# Substitutions in a nanobody against a Planctomycetia DUF3806 protein

The target was a DUF3806 domain-containing protein from Planctomycetia.

Target sequence: MMAKPTKLVRDDAYEEMGAAYQCILLDRLDGVLKEHGVDDPTAREEIGRGFLAAMGNFHDQGWFKAEADGARLYPLLGFSTEFLNTDTAPDAIGDVYVPSESFSFHEYAFGCADAYFSGDPAGRIETGGFAMDDDDEED

Starting nanobody, numbered sequentially along the chain: QLQLVESGGGLVQAGGSLRLSCTASGSANSMGWFRQGPGKEREFVAVINVKTGRTYYVDSVKGRFTISRDNAKNTLYLQMNSLKSEDTAVYYCAAFDYERFFKRYWGKGTRVTVSS

Backbone model:
Amino acid sequence: MMAKPTKLVRDDAYEEMGAAYQCILLDRLDGVLKEHGVDDPTAREEIGRGFLAAMGNFHDQGWFKAEADGARLYPLLGFSTEFLNTDTAPDAIGDVYVPSESFSFHEYAFGCADAYFSGDPAGRIETGGFAMDDDDEED
Amino acid sequence: QLQLVESGGGLVQAGGSLRLSCTASGSANSMGWFRQGPGKEREFVAVINVKTGRTYYVDSVKGRFTISRDNAKNTLYLQMNSLKSEDTAVYYCAAFDYERFFKRYWGKGTRVTVSS
Repeated sequence: MMAKPTKLVRDDAYEEMGAAYQCILLDRLDGVLKEHGVDDPTAREEIGRGFLAAMGNFHDQGWFKAEADGARLYPLLGFSTEFLNTDTAPDAIGDVYVPSESFSFHEYAFGCADAYFSGDPAGRIETGGFAMDDDDEED
Repeated sequence: QLQLVESGGGLVQAGGSLRLSCTASGSANSMGWFRQGPGKEREFVAVINVKTGRTYYVDSVKGRFTISRDNAKNTLYLQMNSLKSEDTAVYYCAAFDYERFFKRYWGKGTRVTVSS
């Protein structure tokens, strides 16, 4: 099967992807805060909500320069169902979902934070990682 | 499809109070208020978790605004006290459905003008 050409797509399915991603950001931050002794759940929630709002505003309307005289770079957070590895050409990973016209990170952030910090199952996103396969090392 | 209808906006003097209402046509797990002032982007004001009643506010309104909900009427409220000119905005009711918390719903907005 030939790989599909890479194409940026605006699709309302992005709403679910972007919201889930925000819950993942909170989970990672909450964990790091616990590891570093921030034991007060109220404090972790205040920090998490603040961080998510700040990053959401940055994704929605921010820019940065990687070099002092460089171009303004605008964040574009895309999601793909194809993992980009060393054997996959970047121009052959198929559809890459980008923010739809109806989605903004900062507008979804409060609902995502509420779901996550209330302990609702909707705020618990299944995740995994691409790392060295421990099964190969342990087999 | 969830519909949200706001009411209660108007003209008020600084230091005064208003109560906004938002009636929802169906259930939601999280409801809140955003506002958009002149020349600004829409910003978060307050949120309430419908099940637990937990609330969260942006710092600029803490102590002055109170979000609450009447479960029987499926109606969200925002009590705004000690109003300031910077509170002038169109206020939008928002809702999220946890089964579809990716599905965001807005009302049409209600205008609040705070005069000095």

All structures and binding effects described here were predicted by computation, not measured.

## Design 1: F96→Y/R104→I

In the starting binder, F96 lay against target Y108 and G111, while R104 touched target Y108 and hydrogen-bonded to the backbone of target S102. The binder bearing both substitutions was predicted to engage the target more tightly, and it became the parent.

Y96 kept the G111 contact and added a hydrogen bond to the backbone of target E107. I104 gave up the S102 bond and rested on E107 and Y108. The new hydroxyl and the compact nonpolar side chain could each have helped, but this design did not separate them.

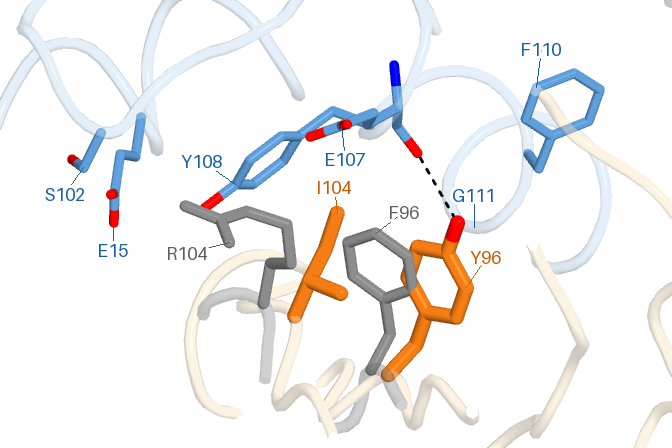
F96→Y/R104→I near target S102, E107, Y108 and G111, with old side chains gray, new ones orange and target residues blue. The close-ups each come from a single predicted structure, whose polar contacts are dashed; the text counts only contacts that most of the models share.

## Design 2: V47→P

Binder V47 only grazed target R49. With proline there, modelled binding was worse than the parent's, so valine stayed.

P47 contacted target F110, and binder S30 gained a hydrogen bond to target D114, so the contacts did not explain the loss. Proline lacks a backbone NH and may have strained this framework strand.

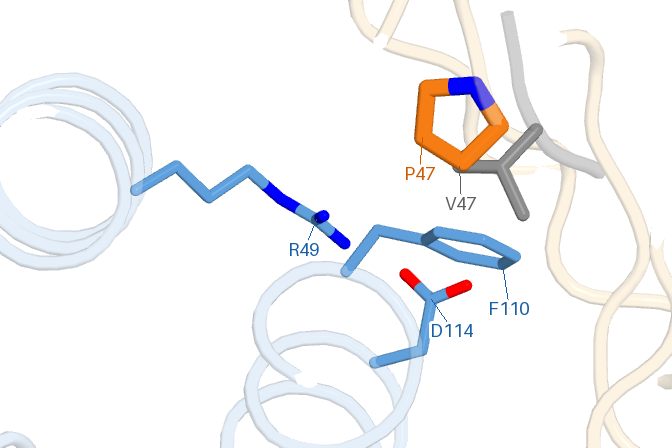
V47→P with target R49, F110 and D114.

## Design 3: V50→T

Binder V50 had no consistent contact with the target. The predicted change in binding for V50→T was essentially none, and the parent was kept.

Threonine also made no lasting contact, probably explaining why a similarly sized, more polar residue mattered little. A salt bridge appeared between binder K103 and target E15 without evident benefit.

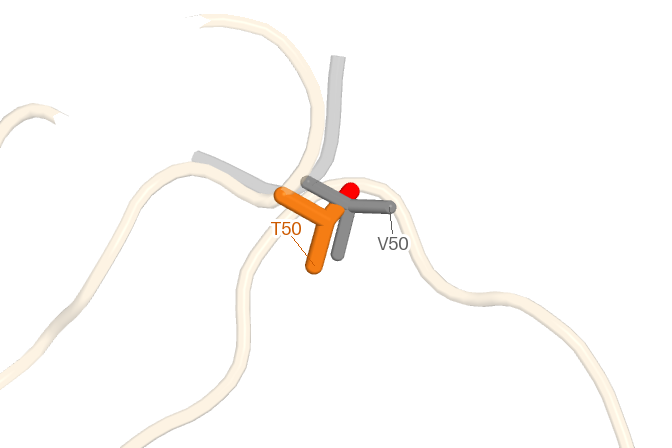
V50→T, with no target residue near enough to draw.

## Design 4: F102→L

Binder F102 spread across target A19, C23, Y108, G111, C112, A115 and A122. Leucine was expected to strengthen the complex, and it was carried forward.

L102 touched just A19, C112 and A122, and the salt bridge from binder K103 to target E15 appeared again. That bridge had also accompanied the neutral V50→T, so a likelier explanation was that leucine fitted this nonpolar patch more comfortably than a bulky ring.

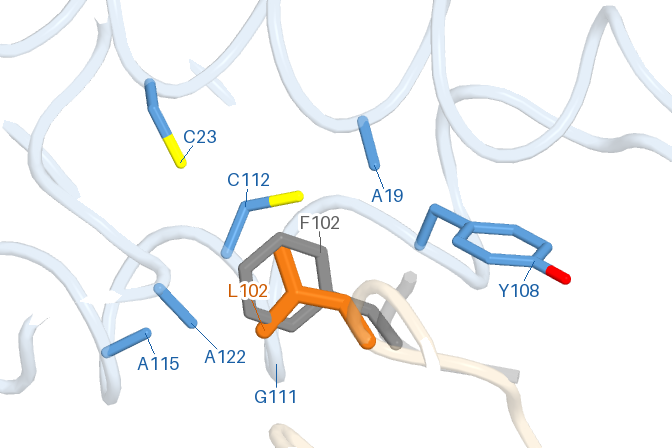
F102→L among target A19, C23, Y108, C112, A115 and A122.

## Design 5: Y96→K

Binder Y96 hydrogen-bonded to the backbone of target E107 and lay against G111. Given lysine instead, the binder was predicted to bind far worse than the parent, so tyrosine stayed.

The complex could not be modelled reliably enough to read contacts. A flat ring suits the surface that glycine leaves open on a helix, and lysine may have buried an unpaired charge there.

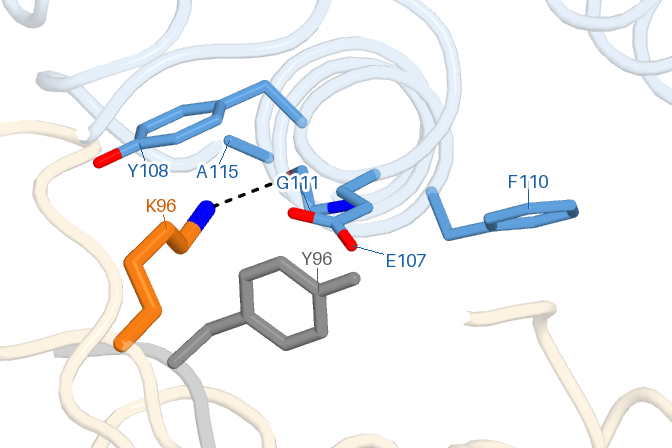
Y96→K with target E107, Y108, F110 and G111.

## Design 6: I104→R

Binder I104 rested on target E107 and Y108. The binder bearing the original arginine was predicted to engage the target less tightly than the parent, and it was set aside.

R104 regained its bond to the target S102 backbone, touched Y108 and formed a salt bridge with E107. Binder Y98 also gained a bond to the target A115 backbone. These polar contacts may not have repaid the cost of stripping water from arginine. The reversal showed that I104 contributed in its own right.

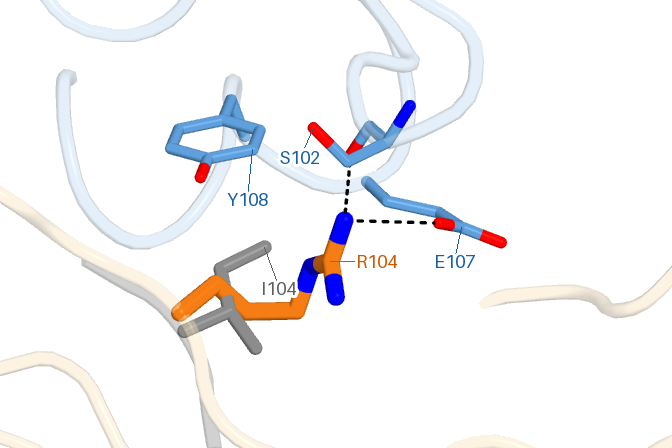
I104→R with target S102, E107 and Y108.

## Design 7: S30→R/Y56→Q

Binder S30 brushed target D114, and binder Y56 leaned on target R49 and F110. When both substitutions were made, computed binding was far worse than the parent's, and neither was kept.

No trustworthy binding arrangement emerged. Crowding by arginine or loss of the aromatic ring could have been responsible.

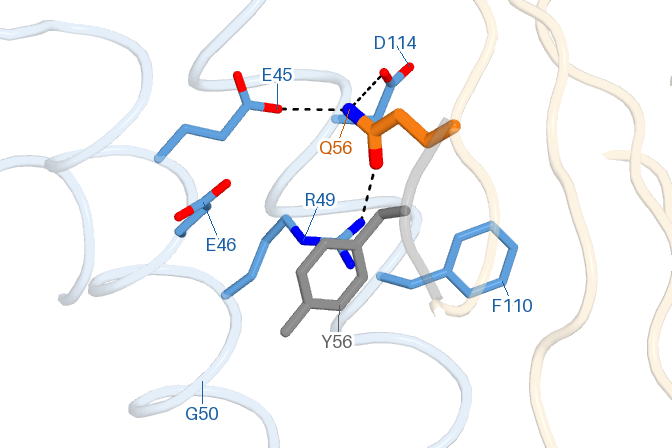
The Y56→Q half of the pair, with target E45, E46, R49 and F110.

## Design 8: V47→Q

Binder V47 still made only glancing contact with target R49. The predicted effect of V47→Q was an increase in binding, making this the new parent.

Q47 hydrogen-bonded to target R49 and the backbone of target F110. It also lay against F110, which binder Y56 stopped touching. The longer amide side chain apparently reached polar partners that neither valine nor proline could satisfy.

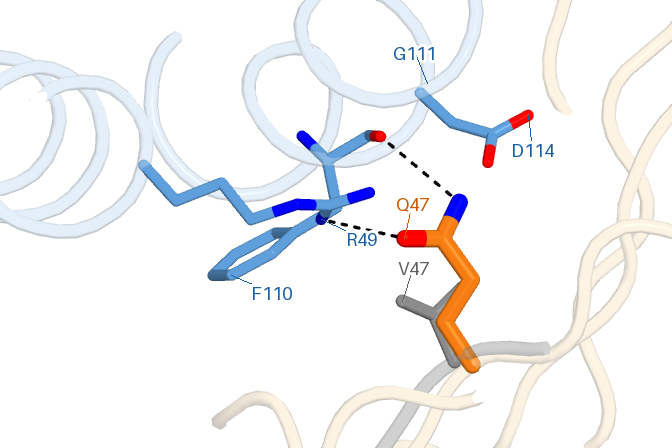
V47→Q with target R49, F110, G111 and D114.

## Design 9: I104→R

In the parent now carrying Q47, I104 still sat against target E107 and Y108. Arginine was expected to weaken this complex too, so isoleucine remained.

R104 touched Y108 and paired with E107, but binder R42 lost its own salt bridge to that glutamate. The arginines may have competed for it, leaving little to offset the loss of isoleucine's nonpolar fit.

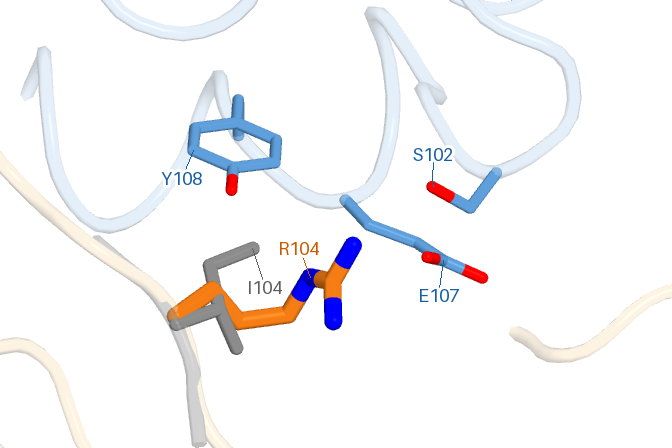
I104→R beside target S102, E107 and Y108.

## Design 10: S30→G

Binder S30 made marginal contact with target D114. Given glycine, the binder was predicted to bind worse than the parent, and serine was retained.

G30 had no persistent target contact. Binder Y96 lost its bond to the target E107 backbone, while the backbone of binder R42 gained one to target H106. Added flexibility may have shifted the binder, though the local contacts explained little.

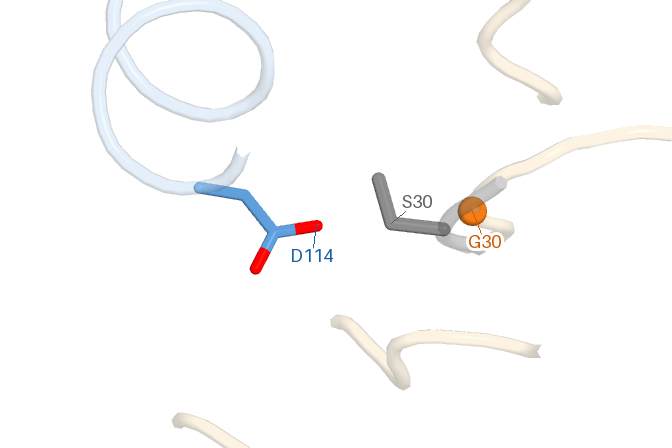
S30→G with target D114.

## Design 11: N49→R

Binder N49 sat against target D114 and hydrogen-bonded to it. The binder bearing N49→R was modelled as engaging less tightly than the parent, so it was dropped.

The new arginine formed salt bridges with target E45 and D114 and touched S118, but it also approached the target's own R49. Repulsion between those positive charges plausibly outweighed the gains.

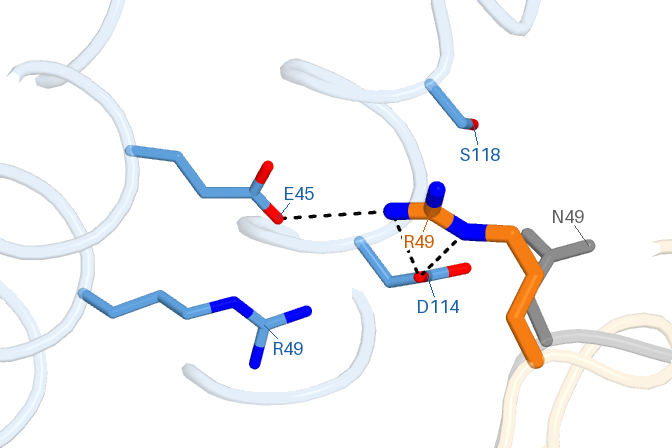
Binder N49→R with target E45, R49, D114 and S118.

## Design 12: L102→F/I104→R

Binder L102 touched target A19, C112 and A122, while binder I104 touched target E107 and Y108. With both reverted, predicted binding was far worse, and the parent stood.

F102 covered a wider patch and R104 paired with E107. However, binder F34 and R42 lost their hold on E107, and binder E41 left target Q61. Each restored residue had been disfavored separately, so their penalties probably accumulated.

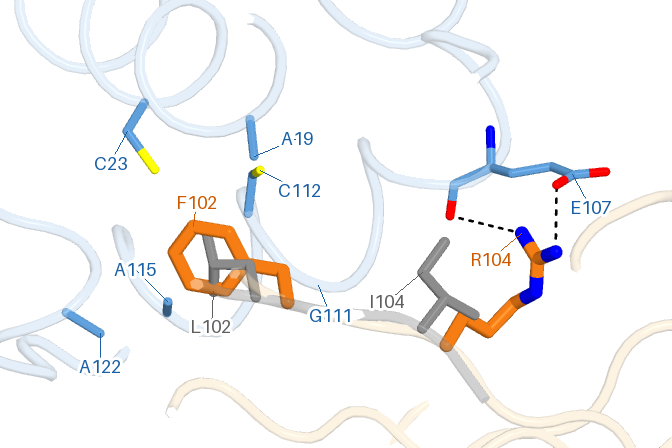
L102→F/I104→R with target A19, C23, E107, C112 and A122.

## Design 13: F101→Y

Binder F101 lay against target E16. The computed change in binding for F101→Y was negligible, so the parent kept phenylalanine.

Y101 made the same contact. The ring presumably did the work, and the hydroxyl found no partner on the target.

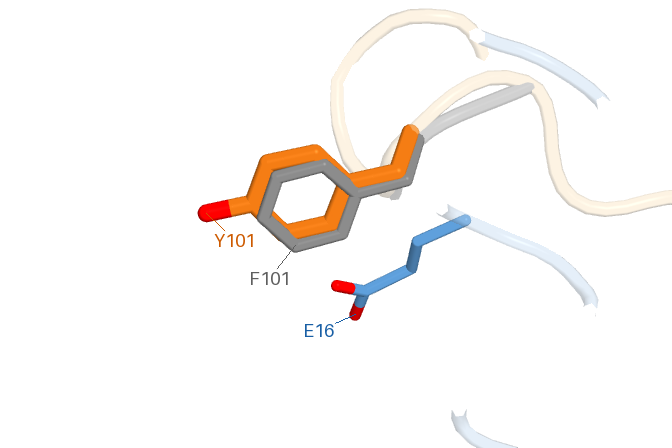
F101→Y with target E16.

## Design 14: Y56→Q/L102→D

Binder Y56 hydrogen-bonded to target E45 and rested on E45 and R49, while binder L102 covered target A19, C112 and A122. The pair was expected to weaken the complex greatly and was not adopted.

Q56 kept only the R49 contact, and D102 merely skimmed target E15 and Y108. A carboxylate probably suited the nonpolar patch poorly, but losing the tyrosine could also have contributed.

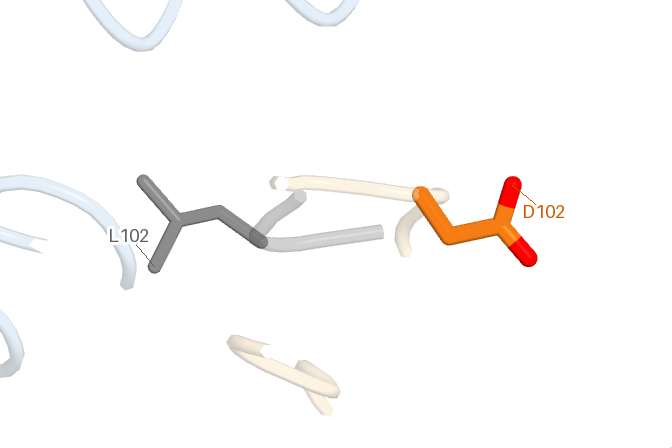
L102→D, with the old binder laid onto the new pose and no target residue close enough to draw.

## Design 15: S30→E/F101→R

Binder S30 lightly touched target D114, and binder F101 rested on target E16. Given both substitutions, the binder was predicted to bind far worse, leaving the parent unchanged.

E30 put a negative charge against D114, and R101 touched E16 without forming a salt bridge. Binder Q47 also lost its contacts with target F110. Repulsion at D114 was a plausible cause, although neither substitution was tested alone.

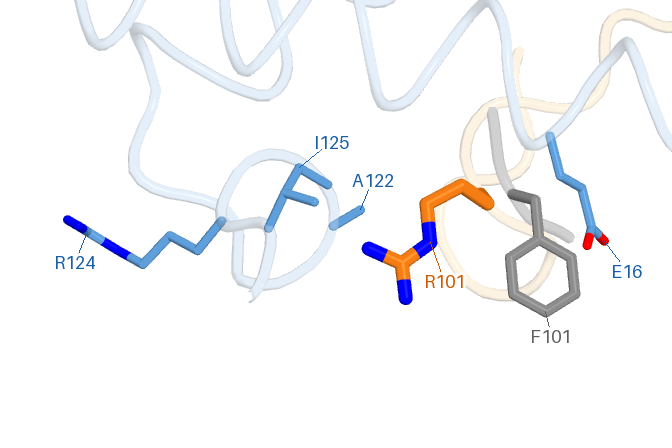
The F101→R half of the pair, with target E16, A122, R124 and I125.

## The overall best design and what the predictions favored

The best design carried V47→Q/F96→Y/F102→L/R104→I. It was predicted to bind far better than the start, with moderate confidence in the modelled interface.

Final sequence: QLQLVESGGGLVQAGGSLRLSCTASGSANSMGWFRQGPGKEREFVAQINVKTGRTYYVDSVKGRFTISRDNAKNTLYLQMNSLKSEDTAVYYCAAYDYERFLKIYWGKGTRVTVSS

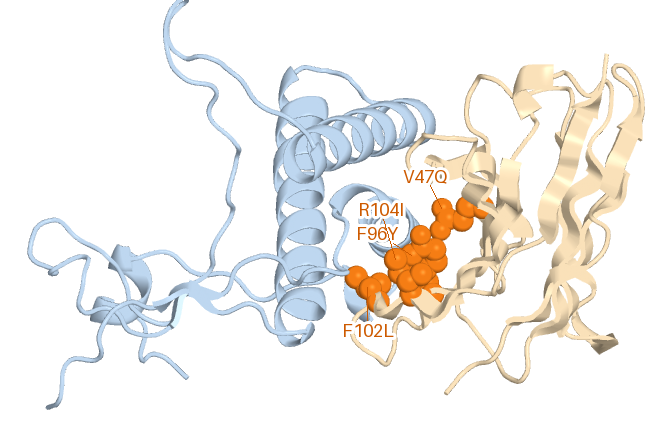
The whole final complex, with the target pale blue, the binder pale orange and side chains that differ from the start as orange spheres.

The modelled interface centered on the target's helical stretch from E107 to A115. Binder F34, F44, Y96, Y98 and W106 supplied aromatic surface there, while N49 and Y98 hydrogen-bonded to target D114. Binder R42, R54 and K103 paired with target E107, E45 and E15, respectively.

The predictions favored medium-sized aliphatic residues on the binder: L102 against target A19, C112 and A122, and I104 against target E107 and Y108. They also favored neutral side chains that both packed against the helix and bonded to its backbone, namely Q47 and Y96, although tyrosine's advantage over phenylalanine was never isolated. Binder S30 and N49 were best left alone, position 101 accepted phenylalanine or tyrosine, and position 50 tolerated threonine.

The predictions argued against binder P47, G30 and especially K96, and against arginine at 49 or 104 despite new salt bridges to this acidic target. Charged residues at 30, 101 or 102 and the loss of Y56 also looked risky, but appeared only in paired substitutions.